# Nanobody variants against a DUF722 domain-containing protein

The site on this DUF722 domain-containing protein posed a problem of mixed chemistry. Its helices and loops placed acidic and basic side chains beside hydrophobic ones and exposed backbone groups. A binder had to cover the nonpolar surface while finding partners for the polar groups it took out of water.

Target sequence: MYELSNRDLDGIDIELGRYRTIANKIYLRRQELIHNKKHGNETYIRSQGKKVSSPTEDTIIRIEEDLTLRYLEGFKLIVDTLMENLIDTDLVIFKMRFLEAGVTWEDVAEKLSKSTRYINSRRKVIAKRFIELKGY

Starting nanobody: QVQLQESGGGLVQPGGSLRLSCAASGFTIRLSMMSWVRQAPGEGREWVSSITGISGDTYYADSVKGRFTIARDNVKNTLYLLMDSLKSDDTAVYYCAKRTLDAETLDIRDYWGQGTQVTVSS

Predicted structure:
């Protein structure tokens, strides 16, 4: 990773902003899979296989195979790991910026009595750490 | 389940050296901020050294800089503390710690091993 552009940083901000609601989204998706909304009476026929009718839902398999849930849980794991690897001052910055709704980088600078230059340097560190965790 | 097991402590003379080990299971040490913390008799716990996950940046308390080295072996999933030029002030129980985020509160909580005794005496 050479250097992050302003466009890169803005995209990372949007991505990290999703963390505030991720636990609830995971919960709601699991509830959706457990209670499964009714869908049509379709029989899946497999090439060279026996016809299979599924009158009963296999909830455990649906949860384990659900790509949306796997994505949401993977994202949460990456950001949880990020927070576990930030030094204390950067963790305070992260929590203030991303766990509270509507807080801007300028708000963080004001609340911590730091220059915007200082906060922007830490923003870049946090973003770089996040990118490194996604690449591993 | 996170488990940390320290070893390598013992009795050593001033100026001597020791290598502490911390075998980790239930998580990958490569992705974790790991620390050594020590506690002398009758005193509070004192942070000694940390290594960050991924990048492996190292940090040391002033009292041990230049004498102690934190290292990890990602294959063996083991953390090390190499201690040189030991002094009587280094006598303590040494603990390995994993930085952990509480999933509910999002507060940081350290997960600790049982410790290993280091005694530096003439």
């Amino acid at each position: 990773m050479y250097e992050l552009s302003n466009r890169d940083l803005d995209g990372i901000d949007i991505e990290l902003g999703r963390y505030r609601t991720i636990a609830n989204k995971i919960y709601l998706r699991r509830q959706e899979l457990i209670h499964n909304k009714k869908h049509g009476n379709e029989t899946y026929i497999r090439s060279q296989g026996k016809k299979v009718s599924s009158p009963t839902e296999d909830t455990i398999i649906r949860i384990e195979e659900d790509l949306t849930l796997r994505y949401l849980e993977g994202f949460k794991l990456i950001v949880d790991t990020l927070m576990e690897n930030l030094i204390d001052t950067d963790l305070v910055i992260f929590k203030m910026r991303f766990l509270e709704a509507g807080v801007t980088w300028e708000d963080v600078a004001e609340k911590l009595s730091k220059s915007t230059r200082y906060i922007n340097s830490r923003r870049k560190v946090i973003a770089k750490r996040f990118i490194e965790l996604k690449g591993y | 389940q996170v488990q940390l097991q320290e070893s390598g402590g013992g009795l050593v003379q001033p100026g001597g050296s020791l290598r502490l080990s911390c075998a980790a299971s239930g998580f990958t040490i490569r992705l974790s901020m790991m620390s050594w913390v020590r506690q002398a008799p009758g005193e509070g716990r004192e942070w000694v050294s940390s290594i960050t996950g991924i990048s492996g940046d190292t940090y040391y308390a002033d009292s041990v800089k230049g004498r102690f080295t934190i290292a990890r072996d990602n294959v063996k999933n083991t953390l090390y503390l190499l201690m040189d030029s030991l002094k009587s002030d280094d006598t303590a129980v040494y603990y390995c710690a994993k930085r952990t985020l509480d999933a509910e509160t999002l507060d940081i909580r350290d997960y600790w091993g049982q410790g290993t005794q280091v005694t530096v005496s003439s």

All structures and binding effects here were predicted by a model, and experiments might show otherwise. Each trial mutated the parent sequence, meaning the best design up to that point. Residues are numbered sequentially along each chain, not by an antibody scheme.

## Trial 1: Positions 53 and 107

The binder received G to A at position 53 in CDR2 and D to G at position 107 in CDR3. G53 had made a backbone hydrogen bond to target N85, and D107 a salt bridge with target K95. The result was a predicted loss. A53 rested against N85 without the hydrogen bond and the salt bridge disappeared, although binder Y59 gained a hydrogen bond to target R129. Either mutation could have been responsible.

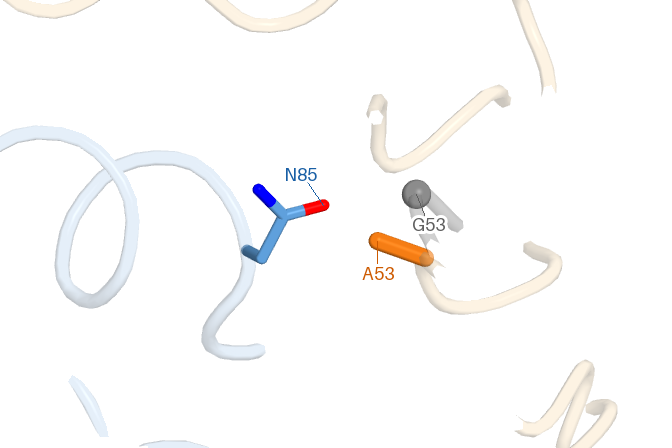
G to A at position 53 beside target N85, with the old side chain gray, the new one orange and target residues blue. In every panel, a dashed line is a polar contact in that particular model; only those that persist from model to model count as bonds in the text.

## Trial 2: Positions 31 and 59

L to Y at position 31 in CDR1 was paired with Y to F at position 59 in CDR2. L31 had a backbone hydrogen bond to target N85, while Y59 only grazed target I87. Predicted affinity fell sharply. The variant could not be placed reliably on the target, so no contacts explained the drop.

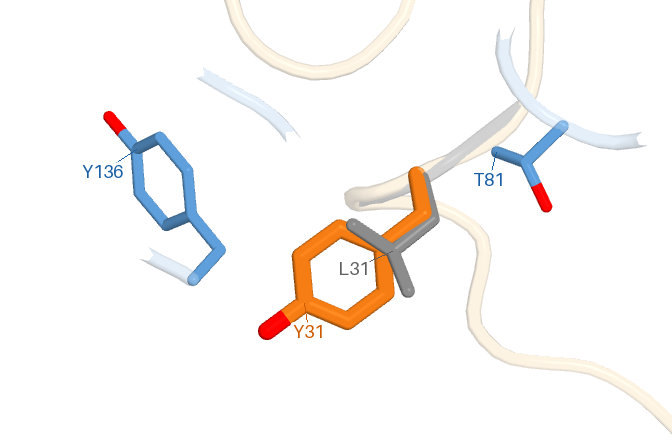
L to Y at position 31, overlaid on the parent's pose, with target T81 and Y136.

## Trial 3: Position 33

The mutation was M to Q at position 33 in CDR1, where methionine lay against target N85 and shared a backbone hydrogen bond with it. The variant scored below the parent sequence. Q33 kept that bond and added one to the backbone of target E84, but binder R99 lost its packing against E84 and binder D107 its salt bridge. Those losses may have outweighed the new bond.

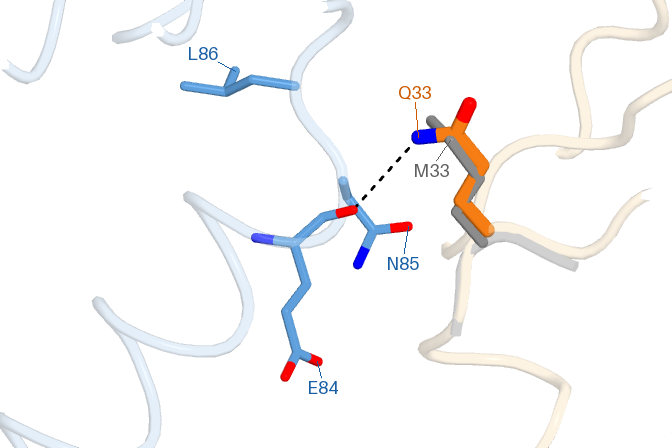
M to Q at position 33, with target E84, N85 and L86.

## Trial 4: Position 100

T to S at position 100 trimmed a CDR3 residue that scarcely reached target E84. Predicted affinity was essentially unchanged, and the parent sequence stayed. Serine was equally peripheral, suggesting that the threonine methyl group mattered little. Elsewhere, binder M33 met target I87 and binder D107 lost its salt bridge.

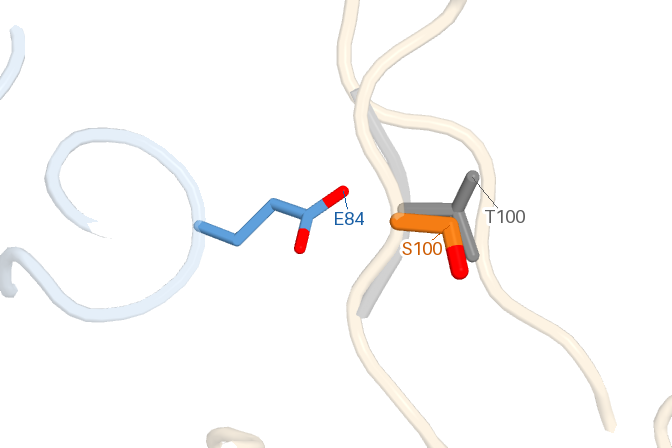
T to S at position 100, near target E84.

## Trial 5: Positions 53 and 54

This trial combined G to A at position 53 with I to K at position 54. G53 had its backbone bond to target N85, and I54 sat against target L133 and Y136. The predicted effect was negative, and no dependable pose emerged. Lysine's charge may have suited that hydrophobic patch poorly, though the alanine could also have contributed.

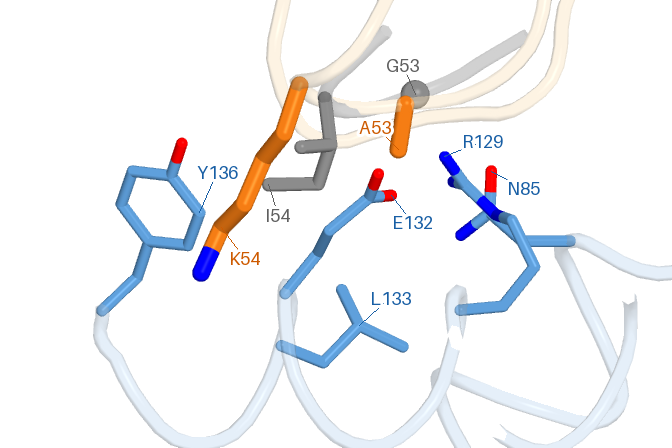
I to K at position 54 and G to A at position 53, with target N85, R129, E132, L133 and Y136.

## Trial 6: Position 108

In CDR3, I to F at position 108 replaced a side chain that leaned on target L91. A large predicted loss followed. The pose was uncertain, but since both residues are hydrophobic, the size and shape of the rigid ring were the likelier difficulty.

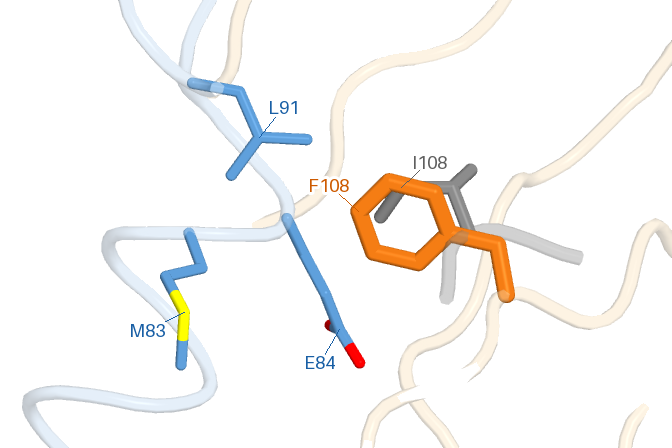
I to F at position 108, with target M83, E84 and L91.

## Trial 7: Position 101

L to S at position 101 altered a CDR3 residue that nestled against target D80, M83 and E84, with a backbone hydrogen bond to E84. The variant scored far below the parent sequence and had no trustworthy pose. Small, polar serine probably could not replace leucine's close fit against the helix.

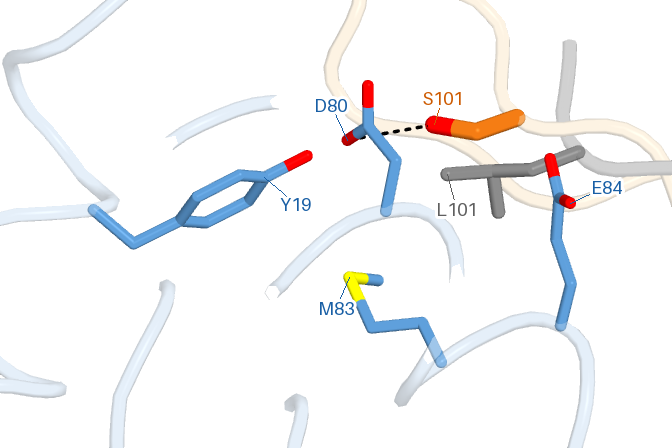
L to S at position 101, with target Y19, D80, M83 and E84.

## Trial 8: Positions 99 and 101

R to L at position 99 accompanied L to K at position 101. R99 had touched target E84, hydrogen-bonded to the backbone of target L86 and formed a salt bridge with target D88, while L101 covered the adjoining helix. Predicted affinity fell steeply, leaving the binding geometry unresolved. Removing a paired charge and putting a charge at a packing position were both plausible causes.

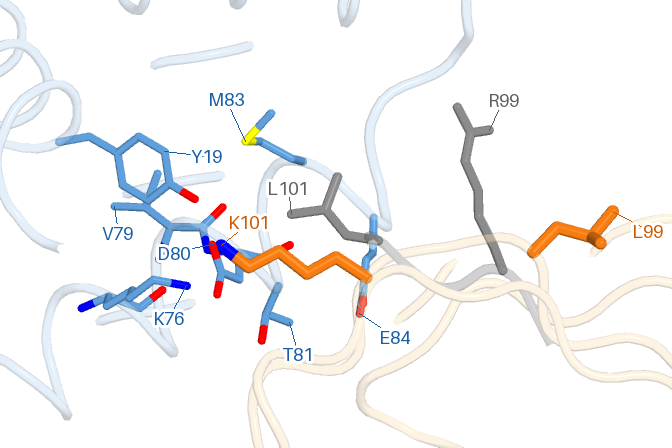
R to L at position 99 and L to K at position 101, overlaid on the parent's pose, with target residues including D80, M83 and E84.

## Trial 9: Positions 52 and 100

The mutations were T to I at position 52 in CDR2 and T to H at position 100. These threonines had only brushed target N85 and E84, respectively. The pair gave a predicted gain and entered the parent sequence.

I52 settled against target N85 and R129, plausibly covering the hydrocarbon part of the arginine, while H100 remained marginal. Binder I54 reached target E132, and binder Y59 hydrogen-bonded to R129. Binder L106 lost contact with target L99, and binder D107 lost its salt bridge.

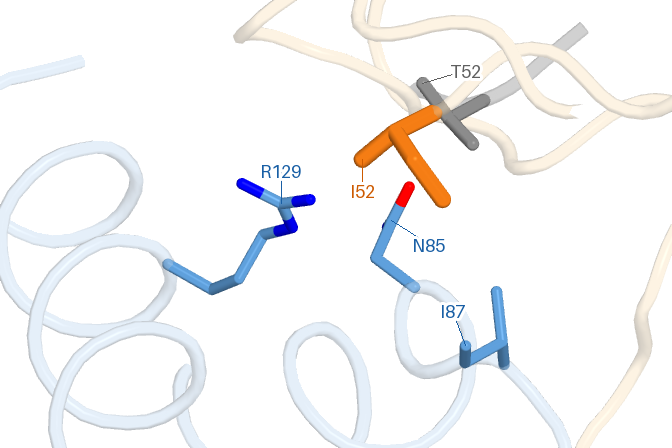
T to I at position 52, with target N85, I87 and R129.

## Trial 10: Position 33

M to N at position 33 replaced a methionine that now contacted target I87 as well as N85. The predicted effect was strongly negative. N33 hardly reached target E84 and L86, and binder I52 and Y59 lost their contacts with target R129, although binder I54 gained a backbone bond to N85. Asparagine was probably too short to span the gap.

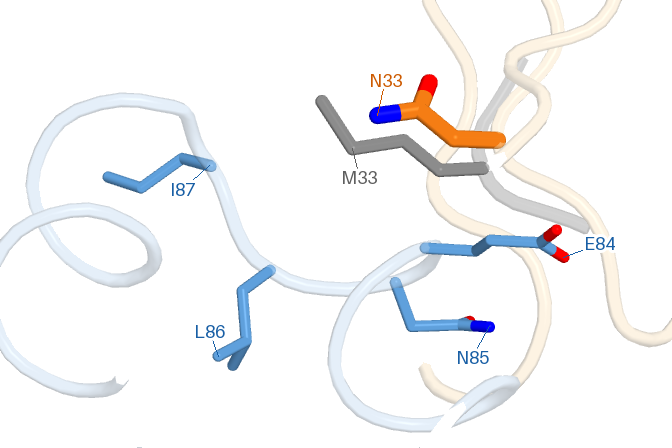
M to N at position 33, with target E84, N85, L86 and I87.

## Trial 11: Position 100

H to T at position 100 restored the starting residue where histidine had made only glancing contact with target E84. The variant scored about level with the parent sequence, which kept H100. Threonine was just as remote, pointing to I52 as the main source of the gain in trial 9.

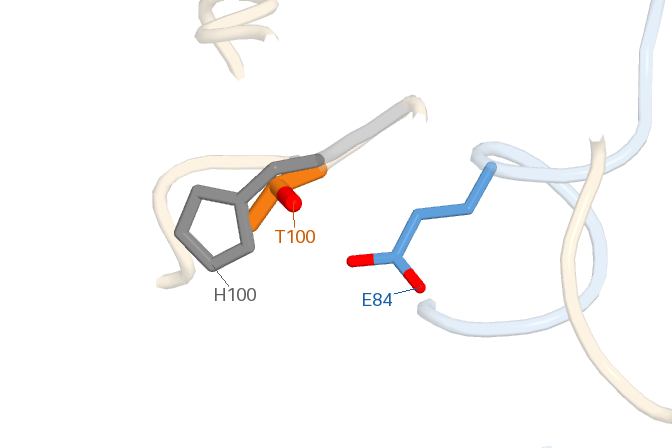
H to T at position 100, near target E84.

## Trial 12: Positions 57 and 101

D to R at position 57 in CDR2 came with L to F at position 101. D57 had formed a salt bridge with target R129, and L101 had lain against target D80, M83 and E84. The predicted loss was large, and the complex could not be modelled with confidence. Repulsion between the arginines, a poorly fitting ring, or both could have accounted for it.

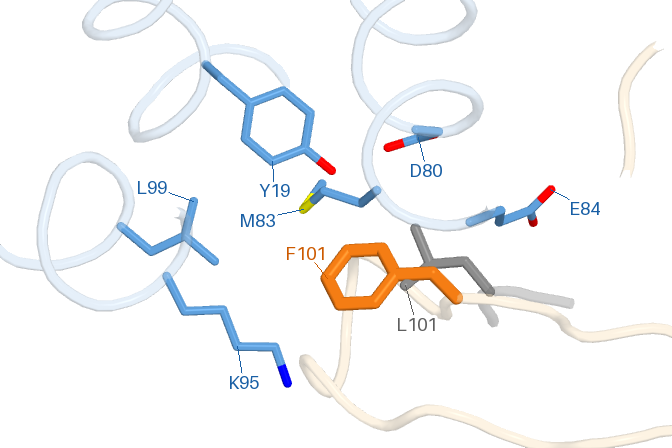
L to F at position 101, with target Y19, D80, M83, E84, K95 and L99.

## Trial 13: Position 33

M to Q at position 33 was tried again, now alongside binder I52 and H100, replacing the methionine that touched target N85 and I87. Predicted affinity rose, and Q33 was carried forward.

Glutamine kept the backbone bond to N85 and hydrogen-bonded to the backbones of both target E84 and L86. Binder H100 gained a hydrogen bond to E84, while binder L101 and L106 met target L91 and M83, respectively. In exchange, binder R99, L101 and I108 lost their respective contacts with target L86, D80 and L91. One carbon longer than asparagine, glutamine apparently had the necessary reach, but the contrast with trial 3 indicated that its value depended on the surrounding sequence.

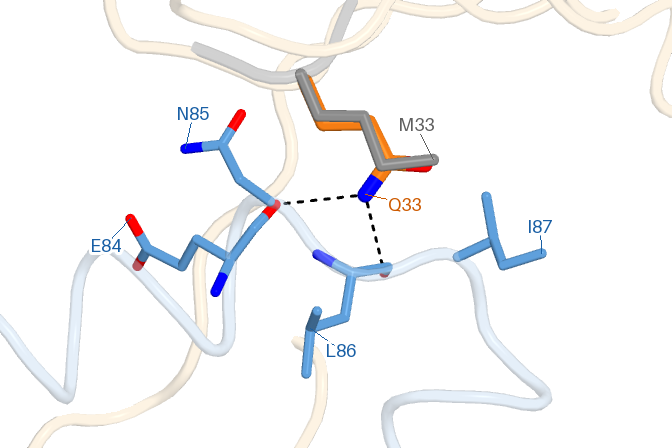
M to Q at position 33, with target E84, N85, L86 and I87.

## Trial 14: Position 103

A to S at position 103 changed a CDR3 residue with a backbone hydrogen bond to target K76. The predicted effect was neutral, and alanine stayed. Serine kept the bond, as expected for a contact that did not involve the binder's side chain.

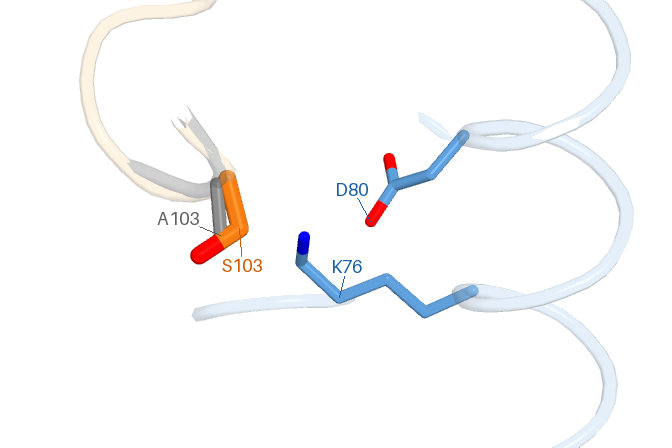
A to S at position 103, with target K76 and D80.

## Trial 15: Position 55

S to A at position 55 removed a hydroxyl from a CDR2 residue on the fringe of target R129 and E132. The variant scored above the parent sequence and replaced it. A55 only skimmed E132, while binder I54 gained packing against target L133. Binder R30 lost a hydrogen bond to target Y136, and binder Q33 its backbone bond to target N85. Better seating of I54 may have helped, but the contacts gave no clear explanation.

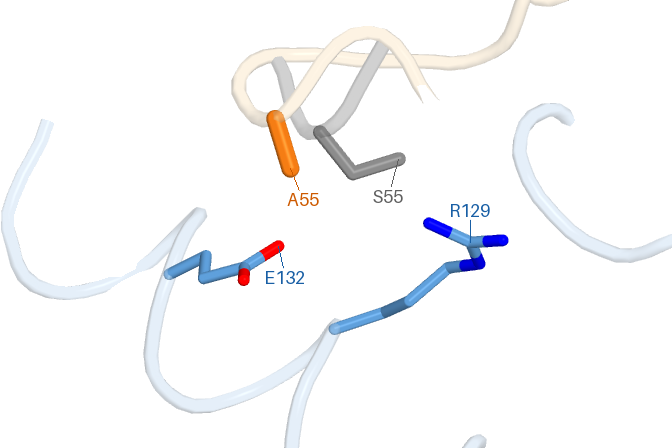
S to A at position 55, with target R129 and E132.

## The best design and what the predictions favored

The best design came from trial 15 and had this sequence: QVQLQESGGGLVQPGGSLRLSCAASGFTIRLSQMSWVRQAPGEGREWVSSIIGIAGDTYYADSVKGRFTIARDNVKNTLYLLMDSLKSDDTAVYYCAKRHLDAETLDIRDYWGQGTQVTVSS

It carried M to Q at position 33, T to I at position 52, S to A at position 55 and T to H at position 100. It scored far above the start in predicted binding, with a confidently modelled interface.

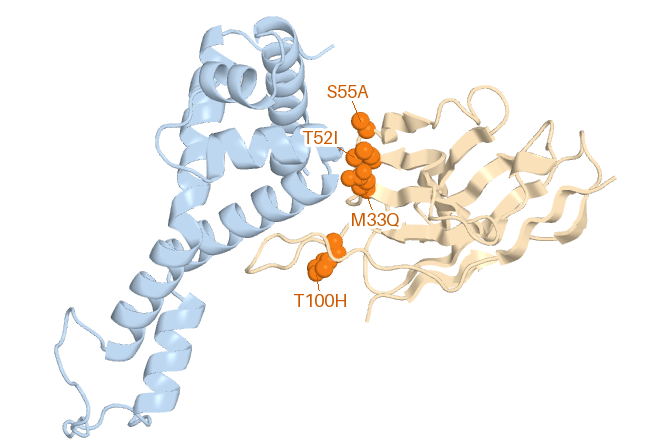
The final complex, with the target pale blue, the binder pale orange and side chains that differ from the start as orange spheres.

The predictions favored hydrogen bonds along target E84 to L86, through backbone contacts at binder L31 and G53 and, once I52 and H100 were present, a long amide at position 33. Complementary charges surrounded these bonds: binder D57, K98 and R99 faced target R129, E84 and D88, respectively. Aliphatic side chains supplied much of the packing, with binder I52 against target N85 and R129, binder I54 against target L133 and Y136, and binder L101 and L106 around target M83. Alanine was preferred to serine at position 55, while positions 100 and 103 tolerated the mutations tried.

The predictions argued most clearly against asparagine at binder position 33, serine at 101 and phenylalanine at 108. Evidence from paired mutations was less specific, but it also favored keeping G53, preserving the charges at 57 and 99, and avoiding charged side chains at the packing positions 54 and 101.